# Nanobody variants against a hydrogenase maturation protease

The target is a hydrogenase maturation protease from Sulfolobaceae.

Target sequence: MDLTGPPTLAALGYLYQGDYSIPLRAMEELRREGLEVLDLSLGAFKAASLLQHVSPSILVILTAERRGKRELRLYRPGGVVSPFSTWMEISTSVKAYYMDVDTFLKVSRSLGVLPDLTLVLECEVERDEGMELSQWGKECLRMMKEKAMELLRDTSVISTTPLRDLE

Starting nanobody, numbered sequentially along the chain: QVQLVESGGGMVQPGGSLRLSCAASGFDLRYYYMSWVRRAPGKGPEWVSTIGGITGTTDYADSVKGRFTISRDNAKNTLYLQMNSLKPEDTALYYCAKGGSGYDGNYDYWGQGTQVTVSS

Predicted starting complex, target first:
């Protein structure tokens, strides 16, 4: 009995902030190929409602963040380093247009809508403003699309995917 | 091999109903948008409806809202279009298509079509 949907791709990104737009561009390109990719970028409550409705068995979040190393990263959300501020972060997030990846994951987990089997596919951000991707961002977009399709067909790597604690 | 096979068309009087089916093979429709598109005699293609495979979210052309219902059966990998309150202007060759949302979607794969004729 399967009470959840199929493995699901979802995008968390932001237009007009350079490489932070990579996940949304990936979403649009995959959608042109016919795939349904969820958009988690429209606010925490809308994203939570969407995740609750779909109830994916495996969630793959396409995203971008500045971590300080040029790479495409694949990880699972780990433990929460600063757990006591989750409700404060939820309140702040309702009012904000932007939410970093770690805050989104913590809020979603606190709301009970983040699937236990969640993969994060994350491009490093080099350019953080304007309409254009950096040269790295363009390459990472290409790699992200390829990896997303691979994961959609085969998620066996989740068992060896490293955890990354949420700050 | 991706294949889409439409069926269920026919002749019906105005006000009647038909249910179209589209059997999909070679891919799992659960991951994709699926659409119905129609081509009336002497006209170009017209988008009719789209359903999201994952969300089940539906959208319809204004000309068919309230009369047509798109649905799917994931276990049978089959798309449906329930057409009620049919009008002569609904006469067309109906295709199902893999992908695309809305009229200007980029459809990579189409079926052969099934004819719907609404006349007195």
């Amino acid at each position: 009995m399967d009470l959840t949907g199929p493995p699901t791709l979802a995008a968390l990104g932001y237009l007009y902030q350079g490489d932070y737009s990579i996940p949304l561009r990936a979403m649009e390109e995959l959608r042109r190929e016919g795939l349904e990719v969820l958009d988690l970028s429209l606010g925490a409550f809308k994203a939570a409602s969407l995740l609750q409705h779909v109830s994916p068995s495996i969630l793959v979040i396409l995203t971008a963040e500045r971590r300080g190393k040029r790479e495409l990263r694949l990880y699972r959300p780990g433990g929460v380093v600063s757990p006591f501020s989750t409700w404060m972060e939820i309140s702040t997030s309702v009012k904000a247009y932007y939410m970093d990846v770690d805050t989104f994951l913590k809020v979603s987990r606190s709301l009970g809508v983040l699937p236990d089997l969640t993969l994060v596919l994350e491009c490093e951000v080099e350019r953080d403003e304007g309409m254009e991707l950096s040269q790295w961002g363009k390459e990472c977009l290409r790699m992200m699309k390829e990896k997303a399709m691979e994961l959609l067909r085969d998620t066996s790597v989740i068992s060896t995917t490293p955890l990354r604690d949420l700050e | 091999q991706v294949q889409l096979v439409e069926s269920g068309g026919g002749m019906v009087q105005p006000g009647g109903s038909l249910r179209l089916s589209c059997a999909a093979s070679g891919f799992d429709l659960r991951y994709y948008y699926m659409s119905w598109v129609r081509r009336a005699p002497g006209k170009g293609p017209e988008w009719v409806s789209t359903i999201g495979g994952i969300t089940g979210t539906t959208d319809y052309a204004d000309s068919v809202k309230g009369r047509f219902t798109i649905s799917r059966d994931n276990a049978k990998n089959t798309l449906y279009l329930q057409m009620n309150s049919l009008k002569p202007e609904d006469t067309a060759l109906y295709y199902c298509a893999k992908g695309g949302s809305g009229y200007d979607g980029n459809y990579d794969y189409w079926g052969q079509g099934t004819q719907v004729t609404v006349s007195s």

All structures here are models, and the binding effects estimated from them have not been checked by experiment.

## CDR3 near the target's Arg32 and Gly34

The first trial puts Gly99Asn/Asn106Trp into the starting nanobody, which serves as the template until a variant outranks it. Gly99 only grazes target Gly34, as Asn106 does target Arg32. The variant is predicted to bind far worse. It has no reliable placement on the target, so crowding by the larger side chains is only a guess.

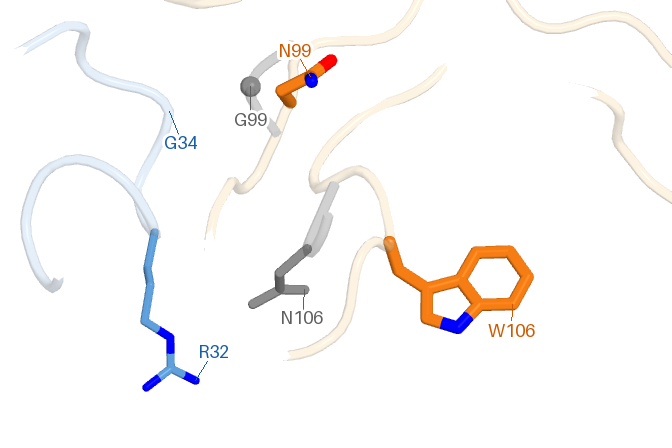
Gly99Asn/Asn106Trp beside target Arg32 and Gly34, with old side chains in gray, new ones in orange and target residues in blue. These views use one predicted model apiece and draw its polar contacts as dashes; only those that persist from model to model count as bonds in the text.

## The loops around the target's Glu36

Trial 2 is Tyr31Phe/Gly53His. In CDR1, Tyr31 rests against target Pro6, Pro7 and Leu152, and both it and CDR2's Gly53 hydrogen-bond through their backbones to target Glu36. The pair is computed to be strongly unfavorable, with no trustworthy complex. Phenylalanine removes only a hydroxyl, so adding a ring at 53 is the likelier culprit, though neither edit is tested alone.

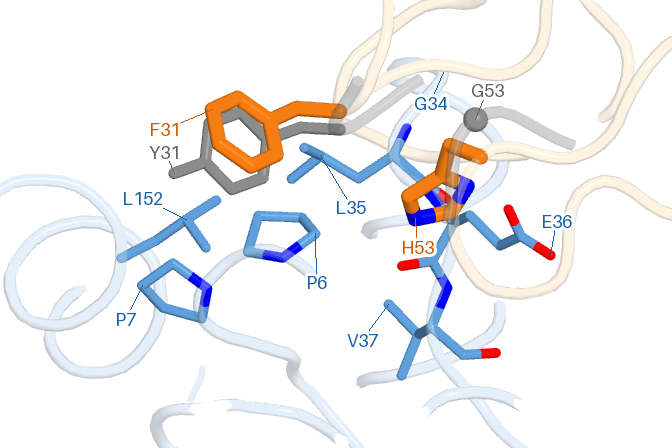
Tyr31Phe/Gly53His laid onto the template's pose, near target Pro6, Pro7, Glu36 and Leu152.

Trial 3, Gly52Thr/Ile54Ala, stays within CDR2. Gly52 brushes target Glu36, while Ile54 lies against target Thr8, Glu36 and Val54 and bonds to Glu36 through its backbone. This variant comes out far behind in the prediction, its position uncertain. Alanine may give up useful packing, or threonine may crowd the loop.

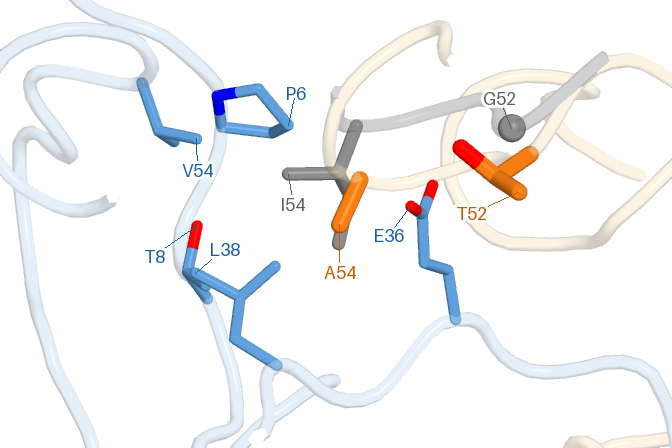
Gly52Thr/Ile54Ala superposed on the template's pose, with target Thr8, Glu36 and Val54.

In trial 4, Gly53His/Ile54Tyr replaces neighbors whose backbones both hold target Glu36. It is predicted to diminish binding sharply. No dependable contacts emerge, but these rings could be too bulky for a turn that fits closely around the glutamate.

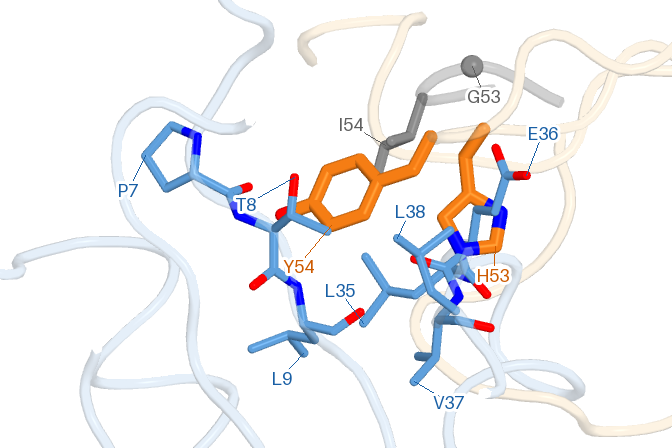
Gly53His/Ile54Tyr laid onto the template's pose, beside target Thr8, Glu36 and Leu38.

Trial 5 gives the same positions flexible, positively charged side chains, Gly53Arg/Ile54Lys. The change is predicted to be very damaging, and the binding geometry is unresolved. Opposite charge near target Glu36 apparently cannot substitute for the fit of glycine and isoleucine.

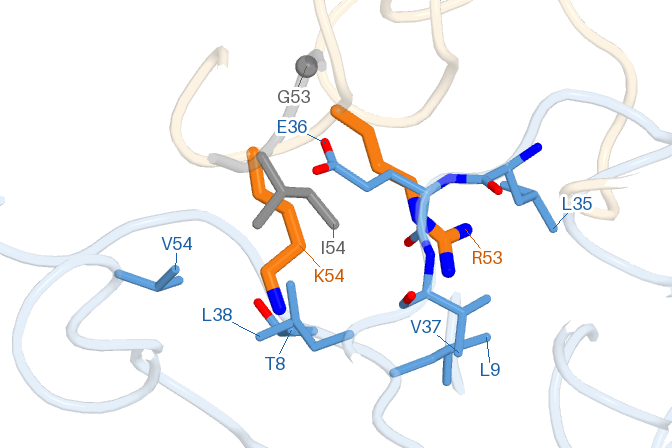
Gly53Arg/Ile54Lys superposed on the template's pose, among target Thr8, Glu36, Leu38 and Val54.

Trial 6 is Tyr32Trp/Gly100Asp. Tyr32 lies over target Gly34 and Leu35, whereas Gly100 in CDR3 has no lasting partner. Predicted binding is much worse, without a convincing docked arrangement. The indole may be too large, or aspartate may restrict CDR3 or add unwelcome charge.

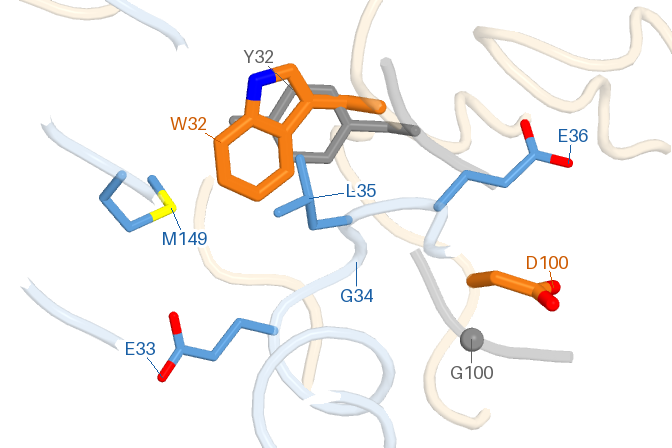
Tyr32Trp/Gly100Asp near target Glu33, Gly34 and Leu35.

Trial 7, Tyr31Leu/Gly52Ala, changes the ring on target Pro6, Pro7 and Leu152 and the glycine skimming Glu36. The variant is predicted to bind better and becomes the template. Leu31 keeps Pro6, Leu152 and the backbone bond to Glu36 but loses Pro7, and Ala52 still only skims Glu36. The binder's Thr55 also loses a backbone hydrogen bond to target His53. These contacts do not explain the gain, although leucine may fit the nonpolar patch more comfortably.

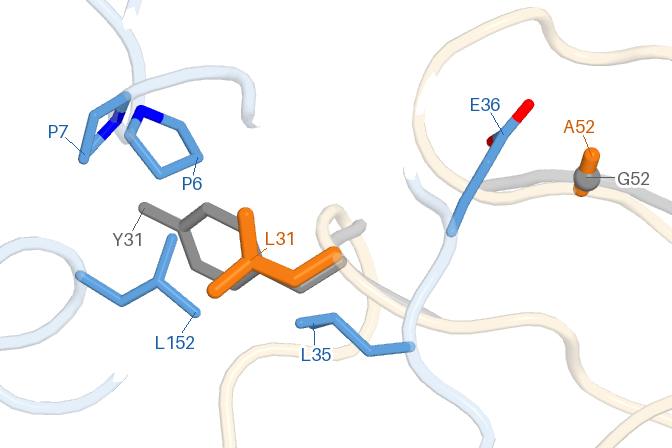
Tyr31Leu/Gly52Ala with target Pro6, Pro7, Glu36 and Leu152.

Trial 8 applies Leu31Tyr/Ala52Ser, returning tyrosine to the patch at target Pro6 and Leu152 and adding a hydroxyl near Glu36. It falls far behind in the prediction and cannot be placed reliably. A preference for leucine at 31 would fit, but so would intolerance of serine at 52.

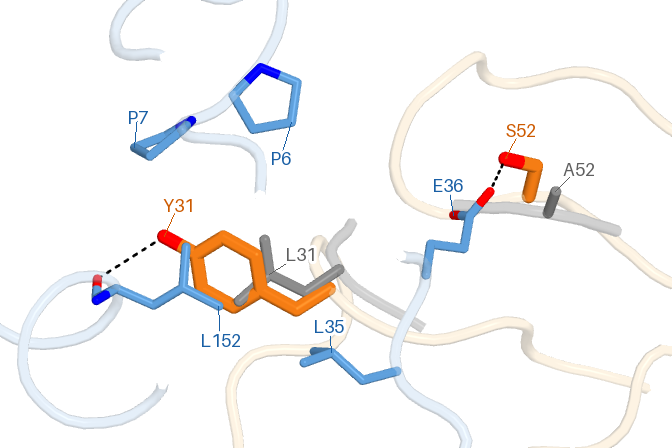
Leu31Tyr/Ala52Ser beside target Pro6, Pro7, Glu36 and Leu152.

In trial 9, Leu31Tyr/Ser101Asp pairs the same reversion with an edit to a CDR3 serine that makes no consistent contact. The result is computed to be highly unfavorable, with no clear binding mode. Suspicion again falls on tyrosine, though the new negative charge could equally be responsible.

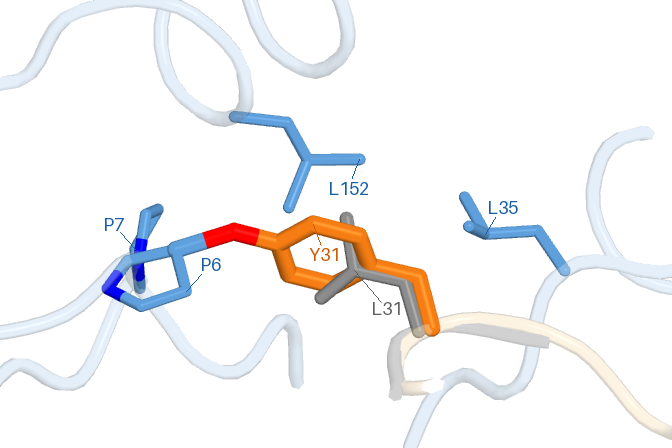
Leu31Tyr among target Pro6, Pro7, Leu35 and Leu152.

Trial 10, Tyr32Phe/Ala52Ser, removes a hydroxyl from the ring over target Gly34 and Leu35 and adds one beside Glu36. It is predicted to diminish binding greatly, leaving the complex ill defined. Both Ser52 variants fare badly, which suggests a poor site for a polar group, but each carries another edit.

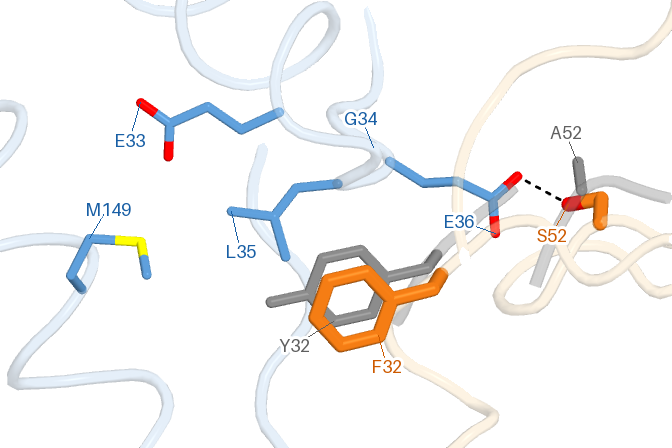
Tyr32Phe/Ala52Ser near target Gly34, Leu35 and Glu36.

Trial 11 is Thr55Ala/Asn106Phe. Thr55 sits against target Glu36 and hydrogen-bonds to it through side chain and backbone, while Asn106 just reaches target Arg32. The pair is predicted to be severely damaging. No credible interface is modeled, but losing the threonine hydroxyl is a plausible cost, as is an aromatic ring at 106.

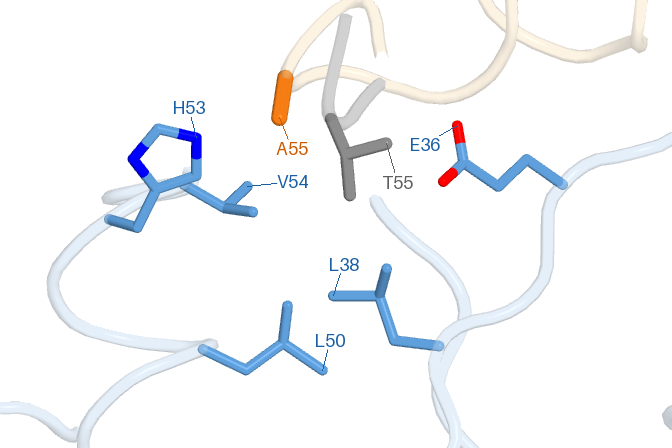
Thr55Ala laid onto the template's pose, with target Glu36, Leu38 and His53.

## The target helix at Glu28 to Glu33 and its adjoining loop

Trial 12, Leu29Phe/Ser101Tyr, alters a CDR1 residue and a CDR3 residue, neither in persistent contact with the target. It is predicted to boost binding, and both edits enter the template. Phe29 still has no regular partner, Tyr101 lightly meets target Arg31, and the binder's Tyr33 gains packing against target Gly34. Phenylalanine may brace CDR1 from within while tyrosine extends toward the helix, but their contributions cannot be separated.

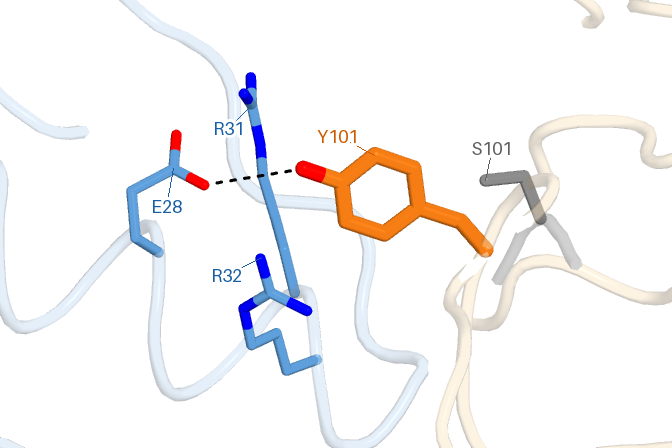
Ser101Tyr near target Glu28, Arg31 and Arg32, with the previous binder laid onto the new pose.

Trial 13 makes Ile54Thr/Gly99Arg. Ile54 nestles among target Thr8, Glu36 and Val54, and Gly99 grazes target Glu33 and Gly34. The variant is predicted to bind far worse, with no settled orientation. Every replacement tried at either position accompanies a large loss, consistent with a need for aliphatic bulk at 54 and little room at 99.

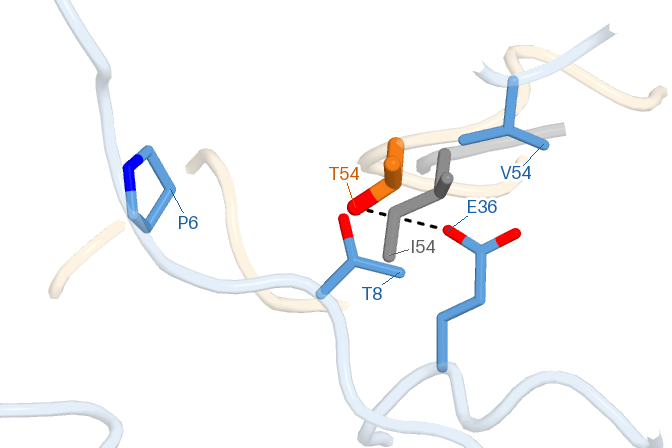
Ile54Thr with target Pro6, Thr8, Glu36 and Val54.

Trial 14 is Tyr32Phe/Tyr33Leu. Tyr32 covers target Gly34 and Leu35, while Tyr33 spans target Arg31, Gly34, Leu35 and Glu36 and bonds backbone to backbone with Gly34. The pair is computed to be unfavorable, though less drastically than the earlier losses. Phe32 keeps the same partners, and Leu33 retains the backbone bond but packs only against Glu36. The smaller footprint at 33 is the likelier cause.

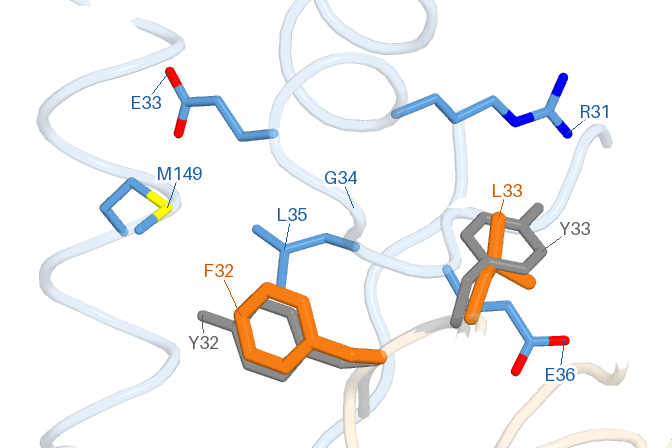
Tyr32Phe/Tyr33Leu beside target Arg31, Gly34, Leu35 and Glu36.

Trial 15, Ala52Gly/Lys98Arg, removes the methyl from a residue in marginal contact with target Glu36 and replaces a CDR3 lysine with no stable target contact. It comes out ahead in the prediction and becomes the template. Gly52 remains marginal and Arg98 does not engage the target, but Tyr101 now lies against target Glu28 and Arg32. The effect may be indirect, with arginine repositioning CDR3 or glycine relaxing CDR2.

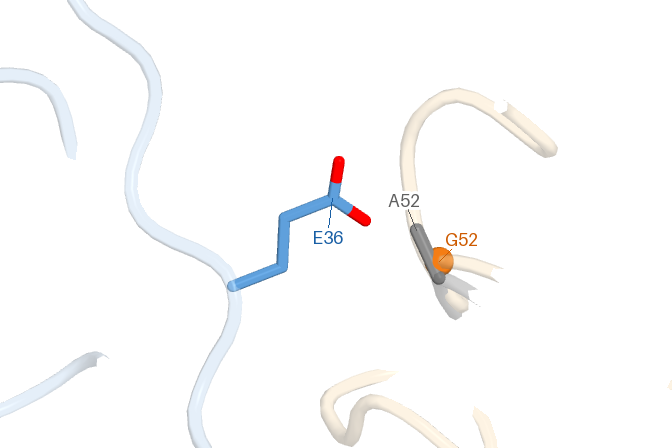
Ala52Gly next to target Glu36.

## The whole interface

The best design is the trial 15 variant, which is predicted to bind far better than the start. It carries Leu29Phe/Tyr31Leu/Lys98Arg/Ser101Tyr, with glycine back at 52.

Final sequence: QVQLVESGGGMVQPGGSLRLSCAASGFDFRLYYMSWVRRAPGKGPEWVSTIGGITGTTDYADSVKGRFTISRDNAKNTLYLQMNSLKPEDTALYYCARGGYGYDGNYDYWGQGTQVTVSS

In its confidently modeled interface, Tyr101 hydrogen-bonds to target Glu28 and rests on Glu28, Arg31 and Arg32, while the binder's Asp104 forms a salt bridge with Arg32.

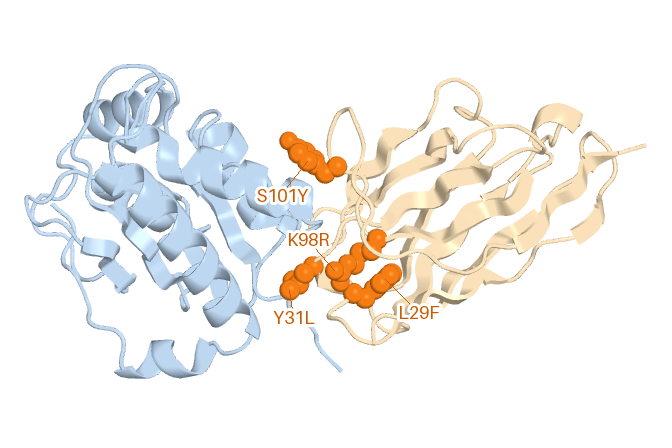
The final complex, with the target pale blue, the binder pale orange and side chains that differ from the start as orange spheres.

The predictions favor a binder that grips the target's Gly34 to Glu36 loop through backbone hydrogen bonds from positions 31, 33 and 53 to 55, helped by the Thr55 hydroxyl. Around this core they favor aliphatic side chains at 31, against target Pro6 and Leu152, and at 54, against target Thr8 and Val54. Tyrosines at 32 and 33 cover the loop, while tyrosine at 101 and an acid at 104 meet the helix. Phe29 and Arg98 may supply internal support.

Because the edits come in pairs, individual preferences remain inferences. On that footing, the predictions favor glycine or alanine at 52 and glycine at 53 and 99. They argue against trimming Tyr33, Ile54 or Thr55, and against tryptophan at 32, charged or aromatic residues at 53 and 54, aspartate at 100 or 101, and aromatic rings at 106.